Engineer: How does a binder grip a surface where greasy side chains lie among charged groups and exposed backbone? That is the problem posed by this site on a DUF2470 domain-containing protein from Microbacterium.

The target sequence is: MKRVTYDDATYLIAADAAEALSEYARVLAHAGSADAVTLRCLSSDGDAVQATFLLHAHTPLLVEPTSCELDAPDNGDAIGELRDRIDRMQHPASRGNEQP

The starting binder, a 93-residue minibinder, is: SKELKEAIREFFQENGDKYWNEPGAVTPEELMEFYKEQGISKEGALALLERSILFYYRLYQRAKERGDKELAHFAAREFVILVKFFMIFENSN

Analyst: It has to cover the nonpolar patches while giving buried polar groups a partner. All the structures and changes in binding we discuss are computed, and none is confirmed by measurement.

Engineer: Each mutant is built on the best design so far, the incumbent. Suppose I claim E78I is predicted to bind better than the start. Do you agree?

Analyst: I disagree; predicted binding is far worse. Glu78, in binder helix 4, rests against target Thr66 and hydrogen-bonds to Ser67, including its backbone. Isoleucine's side chain cannot make such bonds, and the mutant finds no reliable docking position.

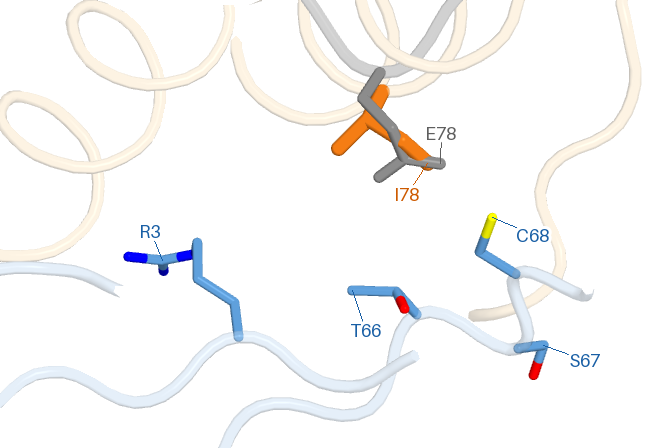
E78I beside target Arg3, Thr66, Ser67 and Cys68, with the old side chain gray, the new one orange and the target's residues blue. Throughout, dashed lines are the polar contacts of just the one model drawn; the text goes by what most predictions agree on, which may be fewer bonds.

Engineer: What would you expect E78R to do to binding?

Analyst: Probably weaken it greatly. Again, no dependable complex emerges. Arginine is polar, but it donates hydrogen bonds where glutamate accepts them, and its positive charge may clash with the nearby target Arg3.

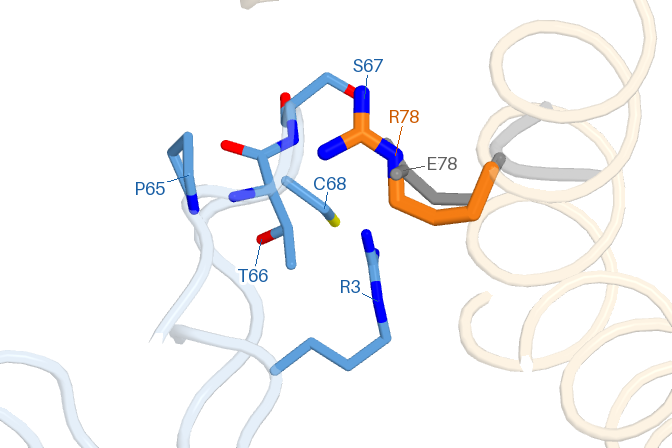
E78R laid onto the earlier design's pose, near target Arg3, Thr66 and Ser67.

Engineer: Does Q38L give better affinity than the incumbent has?

Analyst: No, predicted affinity is about equal. Gln38, in binder helix 2, leans on target Leu62. Leucine looks a natural partner but only grazes it, and binder Phe74 loses touch with target Leu70.

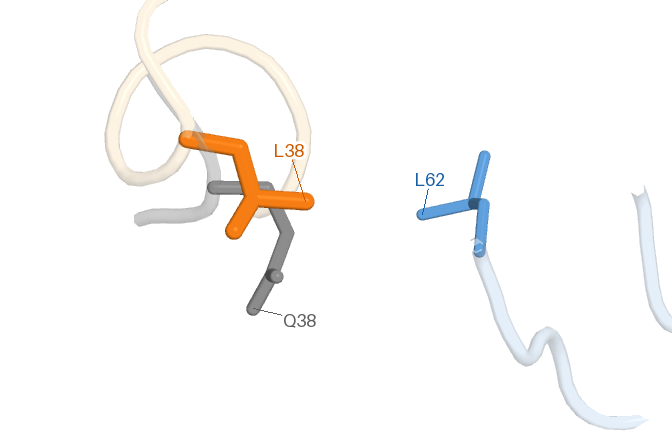
Q38L beside target Leu62.

Engineer: Does binding get worse or better with F34W?

Analyst: Worse, the prediction says. Phe34, also in binder helix 2, sits against target Leu62. Tryptophan reaches Val63 and Glu64 as well, but binder Gln38 loses Leu62 and binder Ala25 loses target Thr66. The bigger ring may crowd its neighbours.

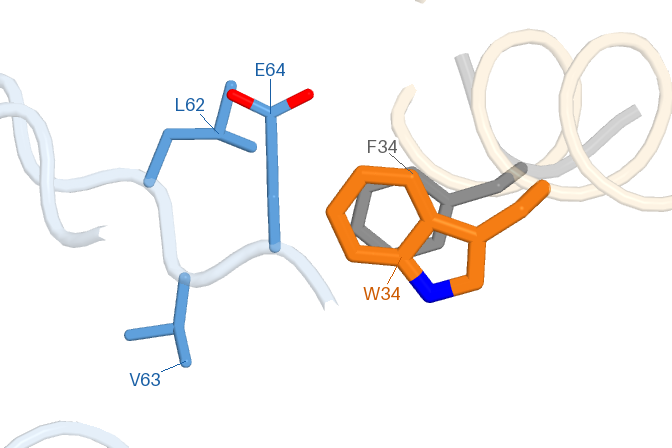
F34W with target Leu62, Val63 and Glu64.

Engineer: Is binding lost with F34Y?

Analyst: No, it's predicted to be preserved. Tyrosine keeps the contact with target Leu62 and adds a hydrogen bond to the Val63 backbone. That bond may merely replace one with water, leaving no net gain.

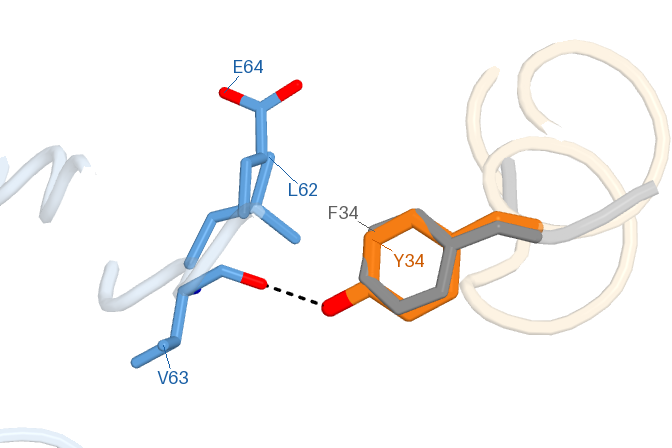
F34Y with target Leu62, Val63 and Glu64.

Engineer: Choose one label for F55K: beneficial, detrimental or neutral.

Analyst: Severely detrimental, as modelled. Phe55, in binder helix 3, nestles among target Thr10, Tyr11, Leu12, Ser43 and Ser44. With lysine, no convincing binding arrangement appears. It probably cannot fill the ring's space, and burying its charge would be costly.

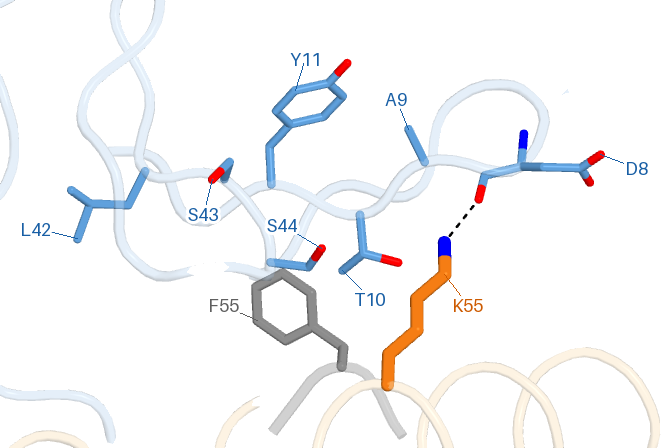
F55K among target Thr10, Tyr11, Ser43 and Ser44.

Engineer: My next claim is that E78Q is a better predicted binder than the incumbent. Agree or disagree?

Analyst: Disagree; it's computed to bind worse. Glutamine has nearly glutamate's shape, yet keeps no lasting hold on target Thr66 or Ser67. Binder Phe74 also loses Thr66, although binder Leu31 and Phe34 pick up target Pro65. This suggests that the negative charge itself matters.

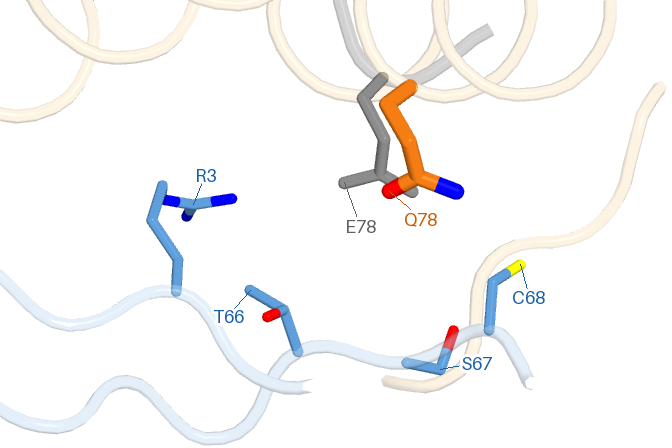
E78Q near target Arg3, Thr66 and Ser67.

Engineer: What do you expect from F34L?

Analyst: Stronger predicted binding, so this mutant becomes the incumbent. Leucine gives up the ring's contact with target Leu62 and only brushes Val63, Glu64 and Pro65, while binder Tyr35 now meets Leu62. Since tryptophan does worse and tyrosine changes little, a smaller side chain may let this helix settle more comfortably.

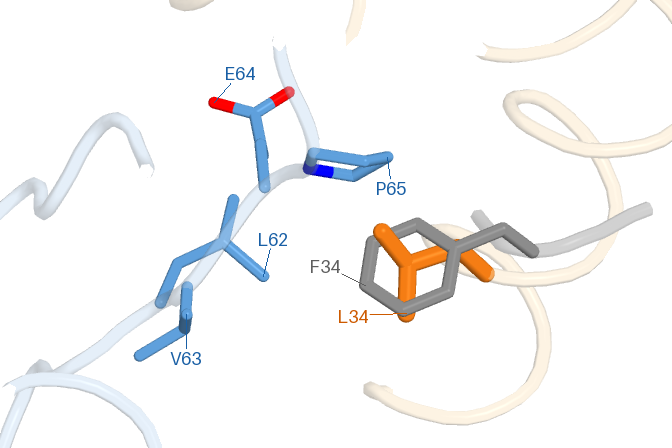
F34L with target Leu62, Val63, Glu64 and Pro65.

Engineer: Does F55Q improve affinity over the new incumbent?

Analyst: No, predicted affinity is far poorer. The ring's packing around target Tyr11 and Leu12 gives way to a complex that cannot be placed with confidence. Glutamine is neutral, so lysine's charge is unlikely to be the whole problem here.

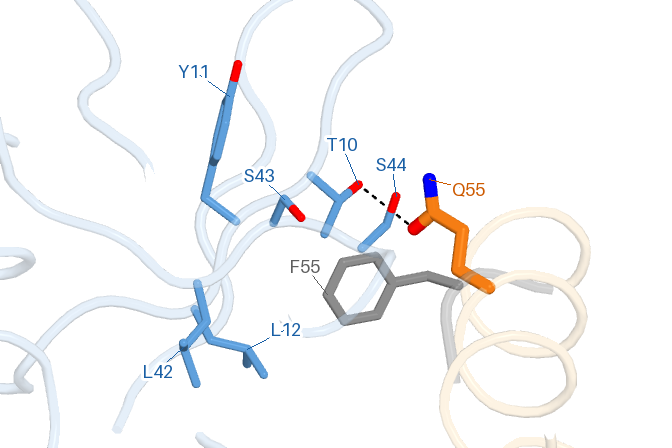
F55Q among target Thr10, Tyr11, Leu12, Ser43 and Ser44.

Engineer: And is binding worse or better with F55L?

Analyst: Much worse, most likely. Leucine still touches target Thr10 and Ser44 but misses Tyr11, Leu12 and Ser43, and the backbone hydrogen bond between binder Leu59 and Ser44 disappears. Being greasy is apparently not enough; the site seems to need a broad, flat ring.

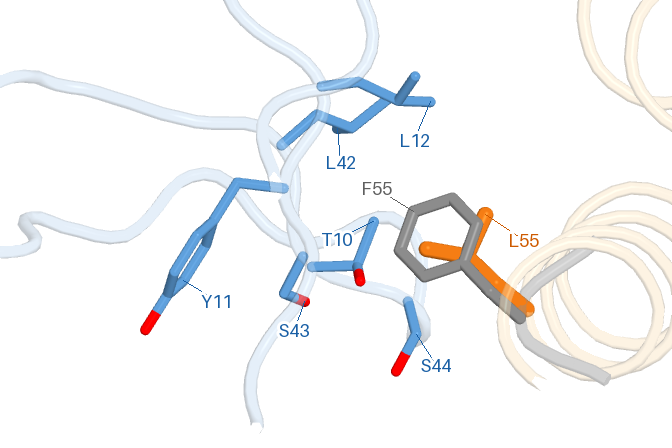
F55L among target Thr10, Tyr11, Leu12, Ser43 and Ser44.

Engineer: Is binding lost with Q38N?

Analyst: No, the prediction shows a gain, and the edit joins F34L in the incumbent. Asparagine, one carbon shorter, lies against target Leu62 just as glutamine does, while binder Leu71 loses target Leu70. These contacts don't explain the improvement.

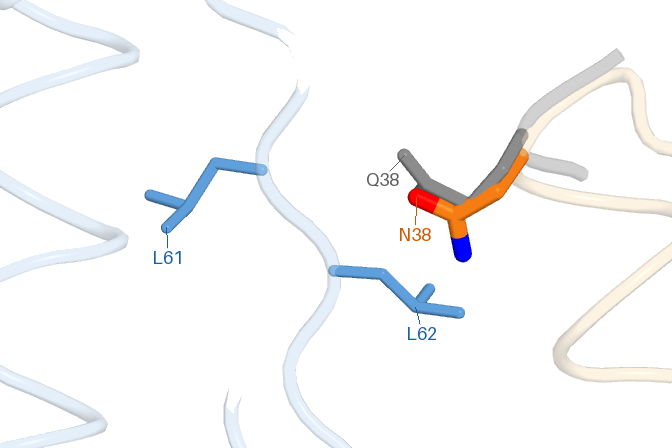
Q38N beside target Leu61 and Leu62.

Engineer: Would you label R9E beneficial, detrimental or neutral?

Analyst: Neutral, as computed. Position 9, in binder helix 1, has no persistent contact with the target in either charge state. Binder Leu71 regains target Leu70, without evident benefit.

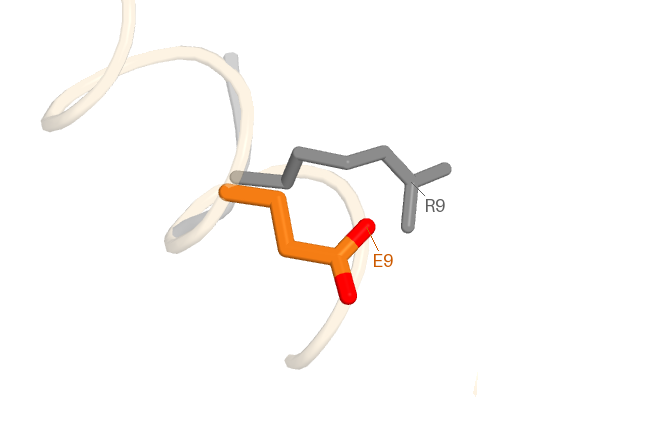
R9E, with no target residue close enough to draw.

Engineer: Say I claim L59V is predicted to outdo the incumbent. Do you agree?

Analyst: I disagree; modelled binding is worse. Leu59, in binder helix 3, forms a backbone-to-backbone hydrogen bond with target Ser44. Valine touches Ser44 but loses the bond, and binder Ala25 loses target Ser67. A side chain that branches so near the backbone may disturb the helix's alignment.

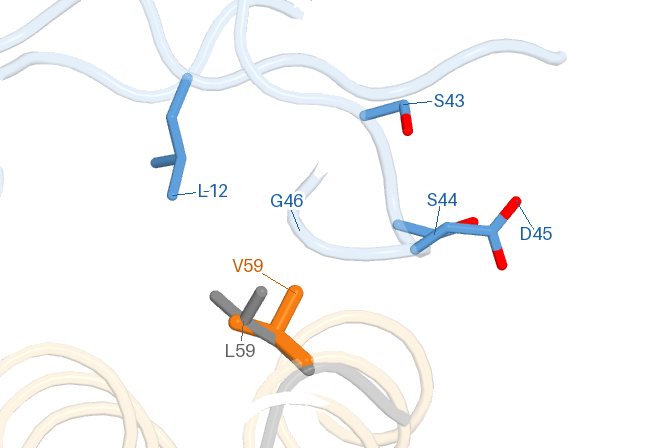
L59V near target Leu12, Ser43, Ser44 and Asp45.

Engineer: What should E78W do to binding, if anything?

Analyst: Weaken it sharply, by prediction. In the incumbent, Glu78 makes a salt bridge with target Arg3 alongside its Thr66 and Ser67 contacts. Bulky, uncharged tryptophan yields no trustworthy pose, consistent with a need for the carboxylate.

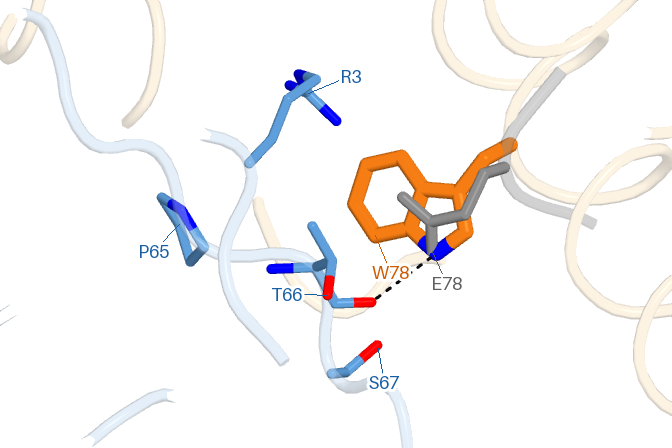
E78W near target Arg3, Pro65, Thr66 and Ser67.

Engineer: Does E3R give the binder better affinity?

Analyst: Yes, better predicted affinity, so the incumbent now carries F34L+Q38N+E3R. Neither glutamate nor arginine at this position in binder helix 1 stays in touch with the target, and binder Ala25 loses target Ser67. A longer-range attraction to the acidic target is conceivable, but the contacts offer no explanation.

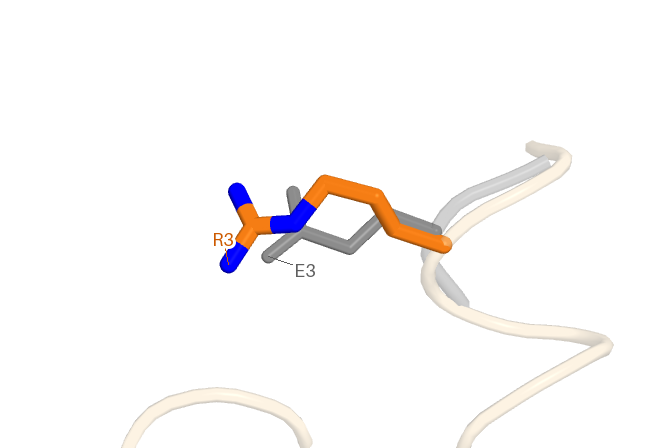
E3R, with no target residue close enough to draw.

Engineer: On this incumbent, does R9E make binding worse or better?

Analyst: Most likely neither. Binder position 9 still makes no stable contact with the target. Reversing its charge again has little predicted effect, which cautions against explaining E3R by overall charge alone.

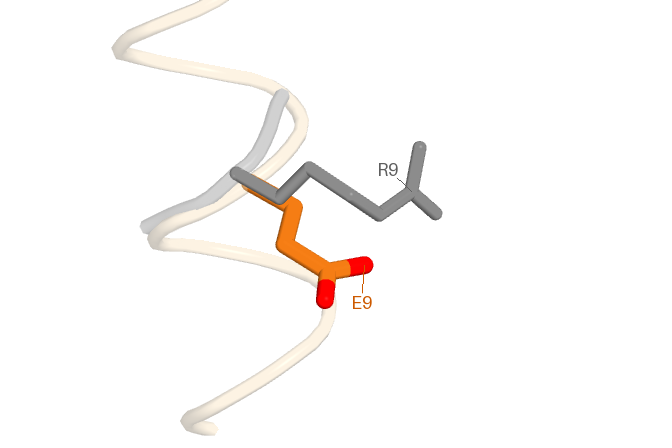
R9E on the updated incumbent, with no target residue close enough to draw.

Engineer: Is binding lost with R66K?

Analyst: No, it's expected to be preserved, and the incumbent stays. Arg66, in binder helix 3, forms a salt bridge with target Asp47 and hydrogen-bonds to the backbone of Asp45 and Gly46. Lysine keeps all but the Gly46 bond, which therefore seems dispensable.

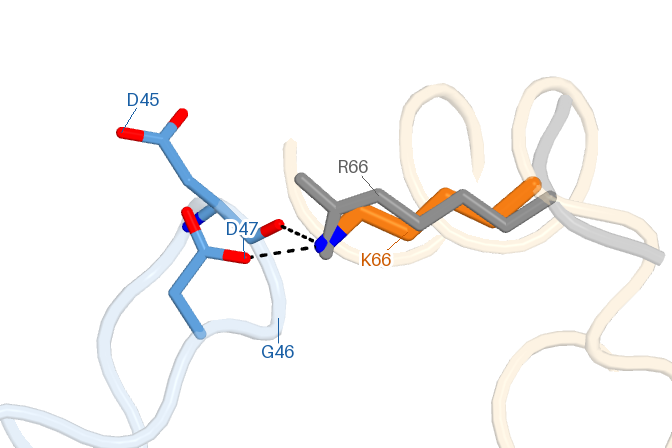
R66K with target Asp45, Gly46 and Asp47.

Engineer: Which label fits F74K: beneficial, detrimental or neutral?

Analyst: Strongly detrimental in the prediction. Phe74, in binder helix 4, covers target Leu12, Thr66, Cys68 and Leu70. Lysine keeps the last two and reaches Glu69, bonding to its backbone, but abandons Leu12 and Thr66. Binder Glu70 also loses target Leu70, while binder Ala25 regains target Ser67. The new contacts probably cannot repay the lost nonpolar burial.

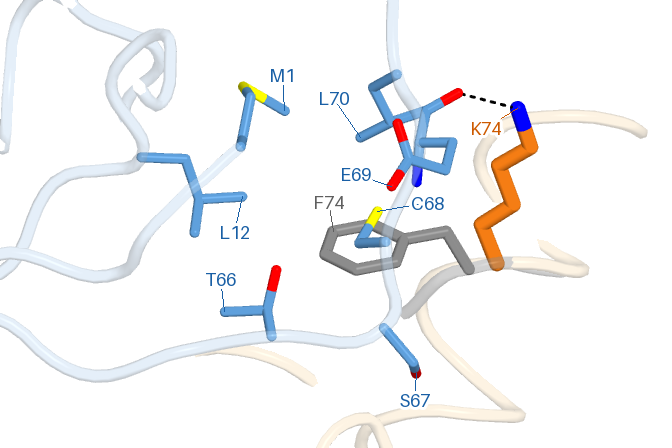
F74K among target Leu12, Thr66, Cys68, Glu69 and Leu70.

Engineer: I claim L59Y is a better predicted binder than the incumbent. Agree or disagree?

Analyst: Disagree; it's modelled to bind far worse. The binder docks differently, and Tyr59 lies against target Leu62 in place of leucine's backbone bond to Ser44. The large ring may not fit the original arrangement. Like valine, it loses that bond.

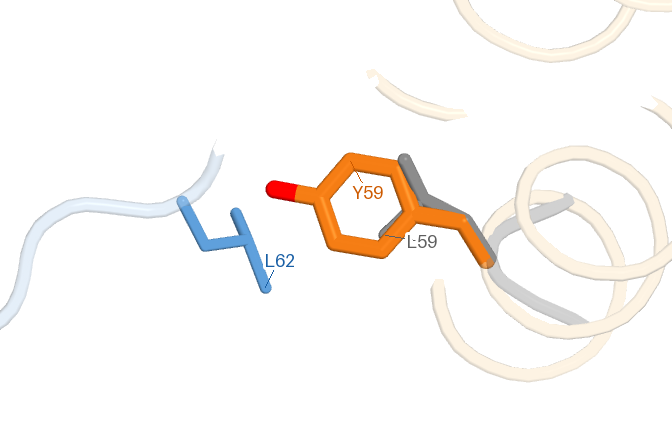
L59Y beside target Leu62, with the old binder laid onto the new pose.

Engineer: Which design comes out best overall?

Analyst: The one with F34L+Q38N+E3R. It is predicted to bind far better than the start, with a confidently modelled interface.

Its sequence is: SKRLKEAIREFFQENGDKYWNEPGAVTPEELMELYKENGISKEGALALLERSILFYYRLYQRAKERGDKELAHFAAREFVILVKFFMIFENSN

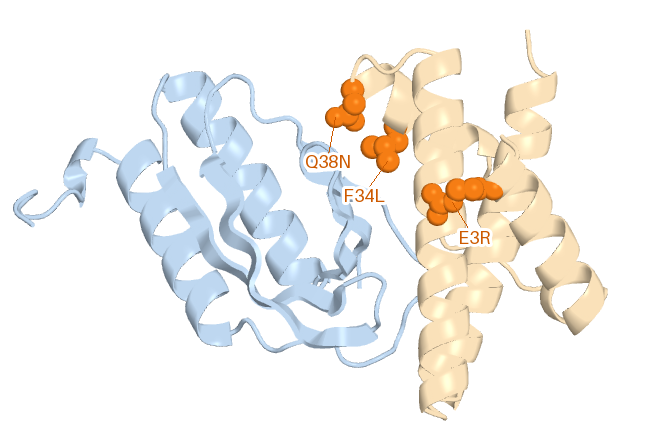
The whole final complex, with the target pale blue, the binder pale orange and the side chains that differ from the start as orange spheres.

Engineer: So what does this target want from a binder?

Analyst: The predictions favor aromatic rings at binder positions 55 and 74, both reaching target Leu12, and glutamate at 78, paired with target Arg3 and Ser67. They also favor leucine at 59, which keeps the backbone bond to target Ser44.

Around that core, binder Arg58 and Arg62 pair with target Asp45, and either arginine or lysine at 66 serves target Asp47. Binder Ser52 and Tyr56 hydrogen-bond to target Arg3, and binder Tyr35 to target Glu64, though only position 66 among these is tested by an edit.

Along the target strand bearing Leu62, the predictions prefer modest side chains: leucine at binder 34 and asparagine at 38. Arginine at binder 3 is favored too, for unclear reasons. They argue against giving up the ring at 55, putting lysine at 74, removing the carboxylate at 78, and using tryptophan at 34 or valine or tyrosine at 59. Extra contacts alone do not bring better predicted binding.